# Substitutions in a minibinder against a Streptomyces ABM domain-containing protein

The site on this Streptomyces ABM domain-containing protein posed a mixed chemical problem. Its largely helical surface set a small nonpolar patch of proline, leucine and valine among charged side chains, many of them arginines. A binder had to cover the patch while accommodating polar groups that are costly to strip of water.

Target sequence: MFVILFKSRLSDQAGEEYYATEDRMRERVREIAGSDLVDVKQYTAEDGERLAVVMWRDAETLEKWRSDPDHLVAQRLGRERWYSAYELTVAEVVRTSAHGTAPVAAEEQRTTTA

Starting minibinder: SPEELELAKMARILGNYLASMRRVLASKPYKPEAKKEGEELVSKFEEKYSKAIEKSESIDEDEMRDEAEDIVVKLFQLN

This is the structural model for those sequences.
């Protein structure tokens, strides 16, 4: 089990093309990962910093996602145009402990470069 | 050994990039000159990293990824 932490700040160029690309990447990542994509959460801090938290079961499908040609193009565009800053962390999960039930209206995945 | 595991990982990553590039080359009807140019880009990438793996050289994953991104962008742009 892997956790992916993608921190980012959008530039002023992140308009309609960015969001359309993000939607396409959401579809593509599920095609590649299938059930290996365990959970996706997107958060925005009060200062505008964005955090995506992705739980991914298997390293092989994660590697296929990282090499996907549509993802590579989107990642290049993100680096050149849409993100003013970003940081990617990939870690292996040692332990998870949880309580309660998640809200029904949890925000859907929005990632284009992780 | 840790070295063998790292080399096996890099070979798998290289295979994934090559499969992606070849999938793009197959995705549309290129003019003959553009097809040859695209195939040369992929062949040079394969030769560079296959030789590095064969020689057990250290590979910078970020550099390899940047090169793969450049190639894929060029393959989508070729006619």
């Amino acid at each position: 089990m892997f956790v992916i932490l993608f921190k980012s700040r959008l530039s002023d160029q992140a308009g309609e093309e960015y969001y359309a690309t993000e939607d396409r990447m959401r579809e593509r990542v599920r095609e590649i990962a299938g059930s290996d994509l365990v959970d996706v959460k997107q958060y925005t801090a009060e200062d505008g910093e964005r955090l995506a938290v992705v739980m991914w079961r298997d390293a092989e499908t994660l590697e296929k996602w990282r090499s996907d040609p549509d993802h590579l193009v989107a990642q290049r565009l993100g680096r050149e145009r849409w993100y003013s800053a970003y940081e990617l962390t990939v870690a292996e999960v040692v332990r998870t402990s949880a309580h309660g039930t998640a809200p029904v209206a949890a925000e859907e995945q929005r990632t284009t470069t992780a | 050994s840790p070295e063998e595991l790292e080399l096996a990982k890099m070979a798998r990553i290289l295979g994934n990039y090559l499969a992606s590039m070849r999938r793009v080359l197959a995705s549309k009807p290129y003019k003959p000159e553009a097809k040859k140019e695209g195939e040369e880009l992929v062949s040079k990438f394969e030769e560079k990293y296959s030789k590095a793996i064969e020689k057990s050289e250290s590979i910078d994953e970020d550099e390899m990824r940047d090169e793969a991104e450049d190639i894929v962008v060029k393959l989508f742009q070729l006619n």

All structures and binding outcomes here were predicted by computation, and none was measured.

Initially, binder Y17, S20 and V24 on helix 1 and V72 and F76 on helix 3 covered the region around target P69 and L72. Binder D66, E69 and D70 formed salt bridges along target R76 and R79, while binder R12 paired with target E63. Each variant was built from and compared with the working design, the best found up to that point.

## E69Q

Once E69Q was introduced, the predicted interaction strengthened. On binder helix 3, the glutamate had rested against target L72 and formed salt bridges with R76 and R79. Glutamine instead lay against target L72, Q75 and R76 and hydrogen-bonded to Q75 and R79, while binder D70 picked up a salt bridge to target R79.

An amide both donates and accepts hydrogen bonds and is easier to bury than a carboxylate, which may have suited this boundary between polar and nonpolar surface. E69Q was carried forward.

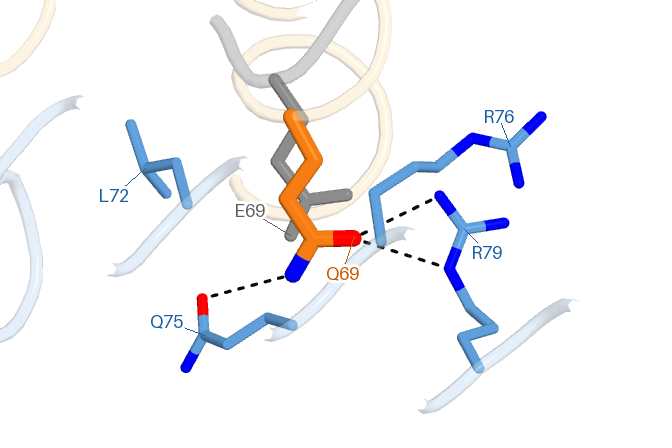
Binder E69Q, with the old side chain gray, the new one orange, and target L72, Q75, R76 and R79 blue. The close-ups each come from a single predicted structure, whose polar contacts are dashed; the description keeps to bonds found in a majority of the models.

## V73I

V73I: a far worse binder, by prediction. The helix 3 valine had contacted target V73 and R76, but the isoleucine variant could not be placed reliably on the target. The contacts did not explain so large an effect from one added carbon.

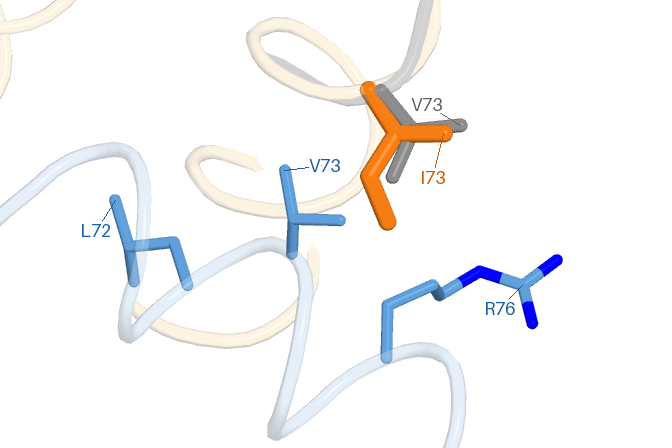
Binder V73I, overlaid on the earlier pose, with target L72, V73 and R76.

## P32E

With P32E installed, predicted binding was about the same. Neither side chain at this helix 2 position made lasting contact with the target, and proline was retained.

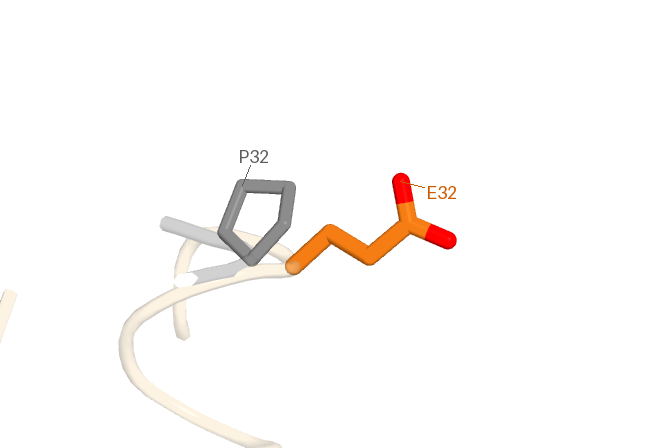
Binder P32E, with no target residue near enough to draw.

## E61M+V72I+F76L

Predicted affinity for the E61M+V72I+F76L variant went down. On binder helix 3, methionine gave up the salt bridge from E61 to target R66, while I72 kept target P69 and also reached L72. Binder F76 had covered target P69 and V73, but the smaller leucine only grazed V73. Either loss could have outweighed the added contact, and the set was dropped.

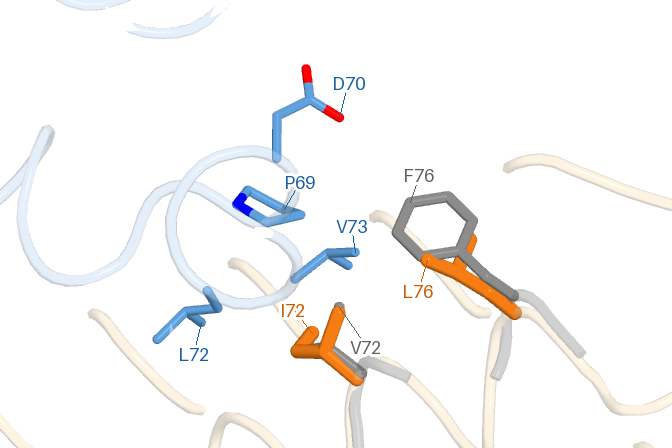
Binder V72I+F76L beside target P69, D70, L72 and V73.

## F76N

Introducing F76N decreased the binder's computed affinity. Asparagine lost the ring's contact with target P69 and scarcely reached target V73. This single substitution suggested that the patch was better served by a large nonpolar side chain, and phenylalanine stayed.

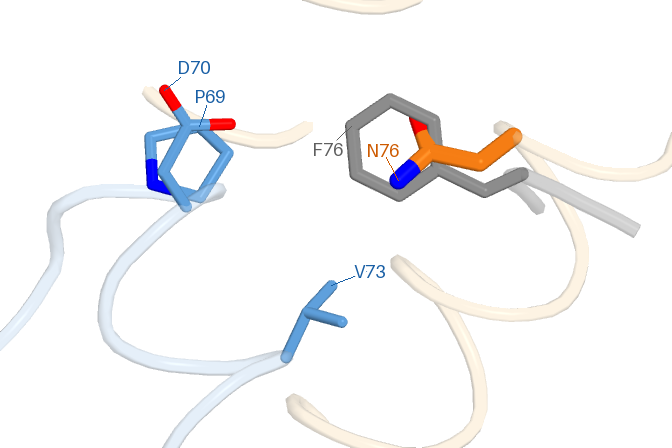
Binder F76N beside target P69, D70 and V73.

## S20H

The S20H variant showed far poorer predicted binding. Serine on binder helix 1 had hydrogen-bonded to the backbone of target S67 while nestling against P69. With histidine, no dependable bound arrangement emerged, perhaps because its rigid ring fitted badly so near the target backbone.

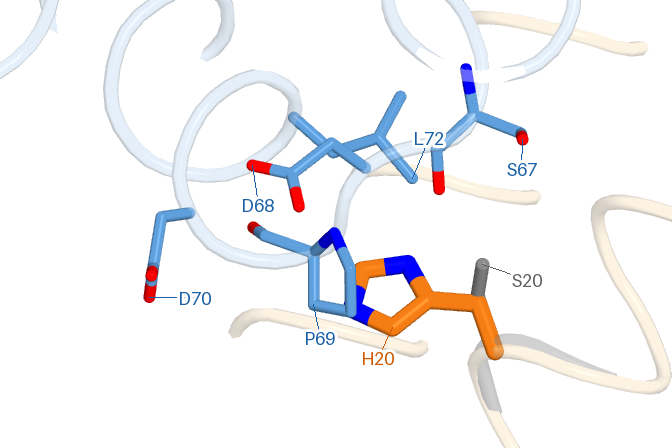
Binder S20H, overlaid on the earlier pose, with target S67, D68, P69, D70 and L72.

## S20T+R65Y+D66Y

Once S20T+R65Y+D66Y was introduced, the modelled interaction weakened. Threonine preserved serine's contacts. On helix 3, Y65 replaced a marginally engaged arginine, lying against target R66, L72 and Q75 and hydrogen-bonding to Q75. Binder Y66 still touched target R79 but could not keep aspartate's salt bridge, and binder Y17 lost target L72. The missing charge pair was a plausible cost, though it was not tested alone.

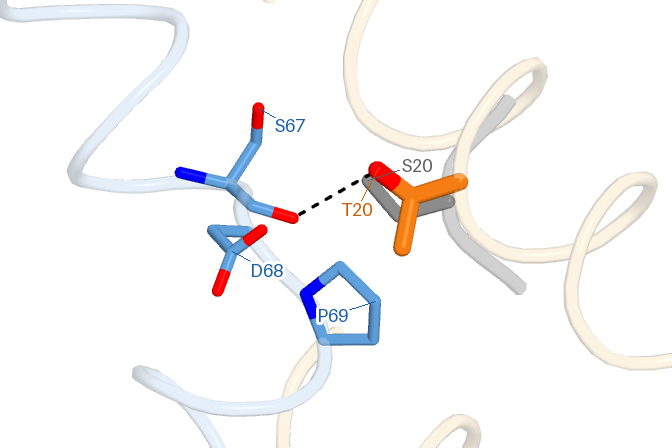
Binder S20T beside target S67, D68 and P69.

## R65L

R65L: essentially no change in predicted binding. Arginine had only brushed target Q75 and Y86, and leucine similarly skimmed target L72 and Q75. This helix 3 position appeared to contribute little, and arginine remained.

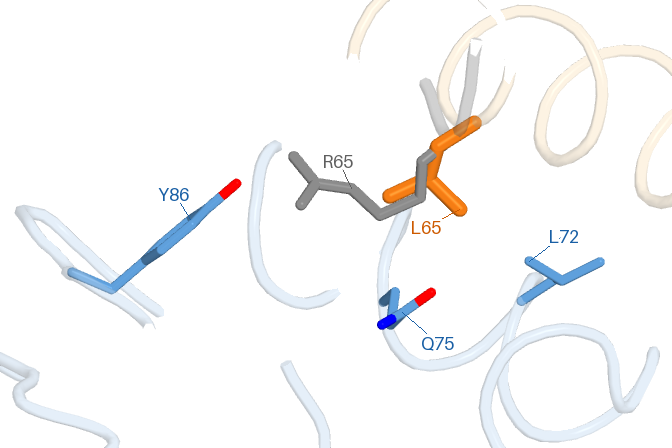
Binder R65L beside target L72, Q75 and Y86.

## Y17E+V24T+D70G

With Y17E+V24T+D70G installed, the binder was predicted to be far inferior, and its placement became uncertain. Previously, binder Y17 had covered target S67 and L72, binder V24 had touched target P69, and binder D70 had paired with target R76 and R79. Added polarity against the nonpolar patch, lost salt bridges and a helix-loosening glycine could each have contributed.

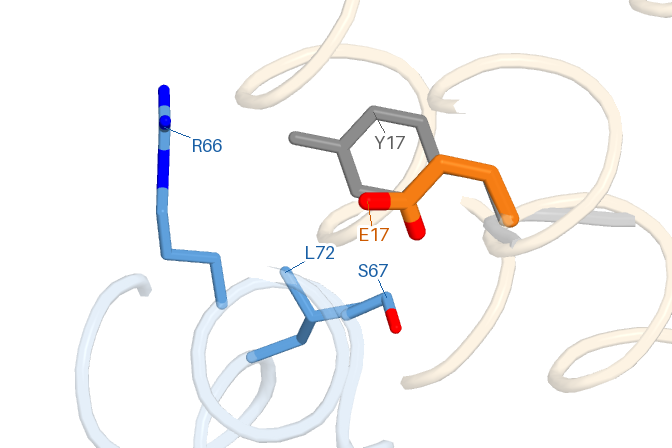
Binder Y17E, overlaid on the earlier pose, with target R66, S67 and L72.

## R12H+S20L+D70Y

Predicted affinity for the R12H+S20L+D70Y variant fell sharply, leaving no trustworthy complex to inspect. The substitutions removed the arginine paired with target E63, the hydroxyl bonded to target S67, and the acid facing target R76 and R79. Leucine may also have crowded the target backbone, but the effects could not be separated.

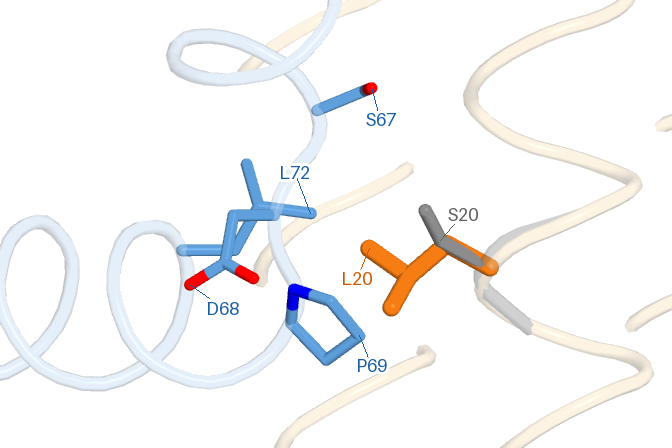
Binder S20L, overlaid on the earlier pose, with target S67, D68, P69 and L72.

## S20T+S56N+Q69V

Introducing S20T+S56N+Q69V greatly decreased predicted affinity and left the binding geometry unresolved. Binder S56 sat in a loop without lasting target contact. Valine could not reproduce glutamine's hydrogen bonds to target Q75 and R79, and threonine added a methyl group where serine had met target S67 and P69. Those interface changes seemed the likelier causes. The working design still carried only E69Q.

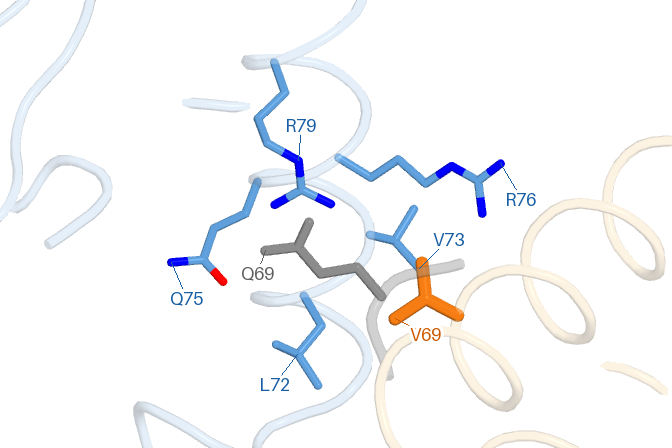
Binder Q69V with target L72, V73, Q75, R76 and R79.

## R23E+E40M+V73I

The R23E+E40M+V73I variant showed better predicted binding and became the working design. On helix 1, R23 had made no lasting contact, whereas glutamate just reached target R28, possibly improving the local charge balance. Position 40 on helix 2 engaged the target neither before nor after.

Binder I73 kept valine's contact with target R76 but not with target V73. Target R76 also gained a backbone hydrogen bond with binder D66 and a hydrogen bond with binder Q69, although binder D70 lost its bridge to target R79. Because V73I alone had fared so badly, its effect seemed to depend on its companions, and no single substitution could be credited.

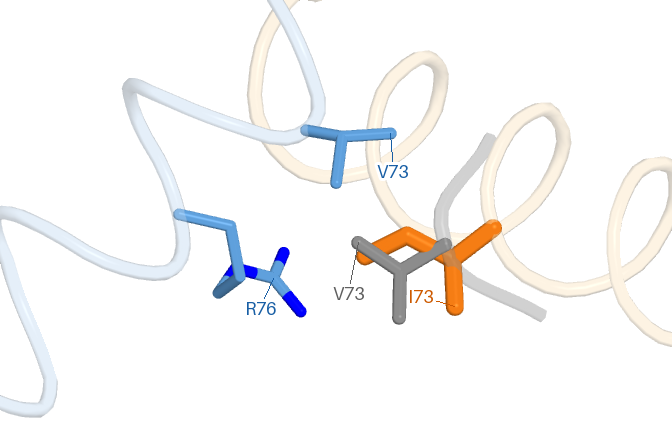
Binder V73I beside target V73 and R76.

## A68E

Once A68E was introduced, the computed interaction weakened severely, and no reliable complex was obtained. The helix 3 alanine had sat at the edge of target L72. Glutamate probably brought unwelcome bulk and charge beside that leucine.

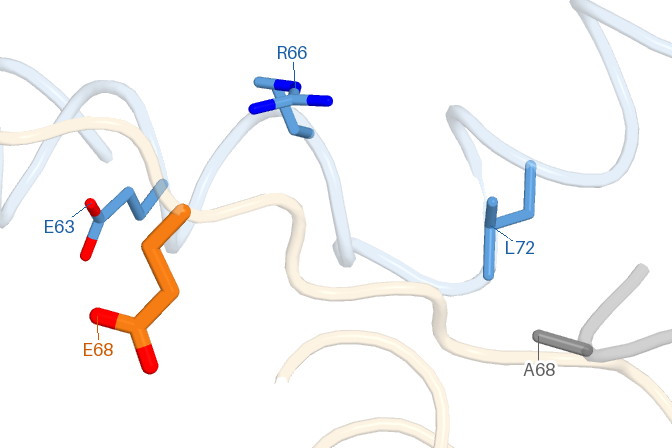
Binder A68E, overlaid on the earlier pose, with target E63, R66 and L72.

## S20R

S20R: a worse binder in the prediction. Arginine lay against target S67 and P69 but lacked serine's hydrogen bond to the S67 backbone. Its flexibility may have let it fit where histidine had not, without replacing the hydroxyl's role.

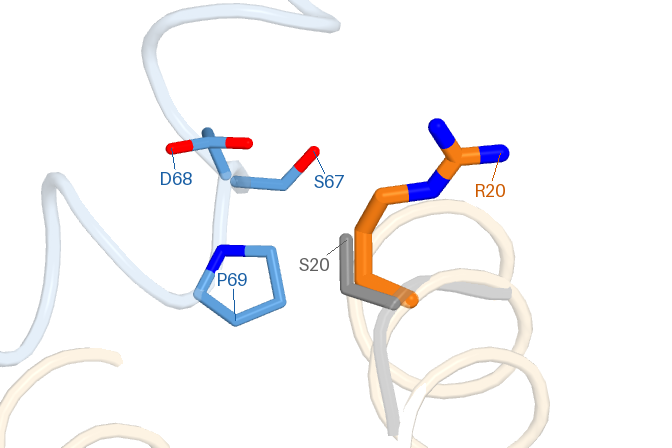
Binder S20R beside target S67, D68 and P69.

## Y17L+K44F+Q69V

With Y17L+K44F+Q69V installed, the binder was predicted to be inferior. Leucine retained tyrosine's contact with target S67 but lost L72. Valine still rested on target L72 and R76, without glutamine's hydrogen bonds to Q75 and R76. Position 44 on helix 2 remained unengaged.

Salt bridges also shifted: binder E23 paired with target R28, and binder R65 replaced R12 opposite target E63. These apparently did not offset the losses, whose individual weights remained unknown.

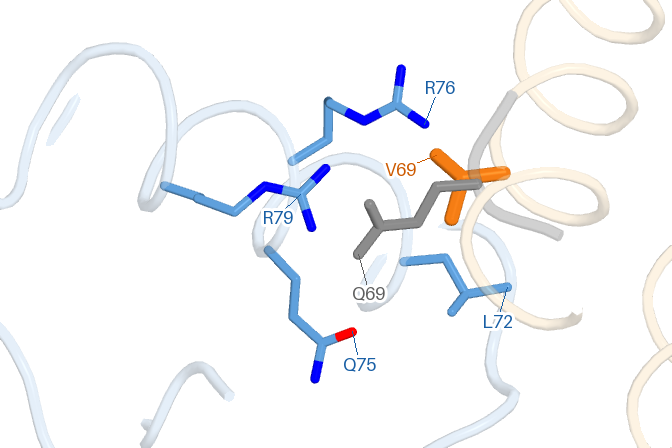
Binder Q69V beside target L72, Q75, R76 and R79.

## I13V

Predicted affinity for the I13V variant stayed about the same. Neither side chain at this helix 1 position held a persistent target contact, and isoleucine was kept.

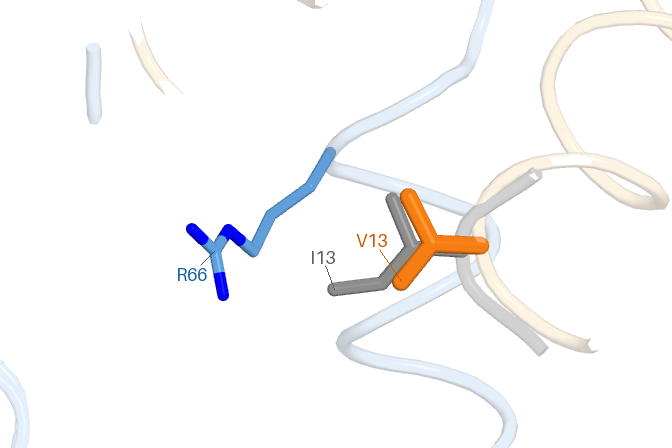
Binder I13V with target R66.

## R23E+E40M+E69Q+V73I

The best design overall carried R23E+E40M+E69Q+V73I. It was predicted to bind far better than the starting minibinder, with a confidently modelled interface.

Final sequence: SPEELELAKMARILGNYLASMREVLASKPYKPEAKKEGEMLVSKFEEKYSKAIEKSESIDEDEMRDEAQDIVIKLFQLN

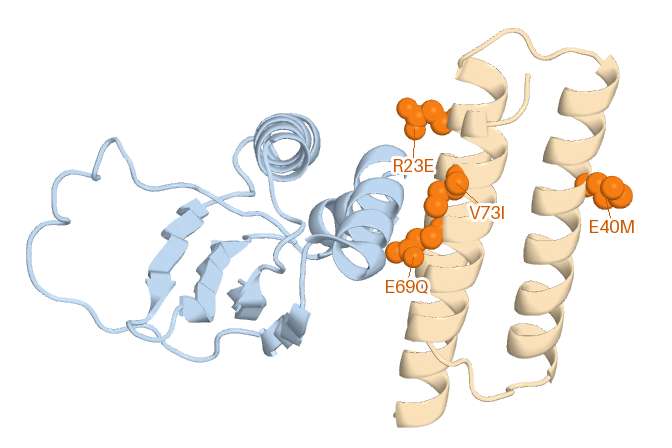
The final complex, with the target pale blue, the binder pale orange and side chains differing from the start as orange spheres.

## What the target wanted from a binder

The predictions favored nonpolar cover over target P69, L72 and V73, supplied by aromatic binder Y17 and F76 alongside V24 and V72. They preferred a small serine at binder position 20, bonded to the target S67 backbone, and glutamine over glutamate at binder position 69, beside target Q75 and R76.

Around this center, the favored design kept binder R12 opposite target E63, and binder E61, D66 and D70 opposite target R66, R79 and R76, respectively. Binder I73 was favored only in the company of E23 and M40. The predictions argued against bulk at binder position 20, a small polar residue at 76 and glutamate at 68. Less directly, the combined substitutions cautioned against giving up binder Y17, the Q69 amide or the acids facing the target's arginines.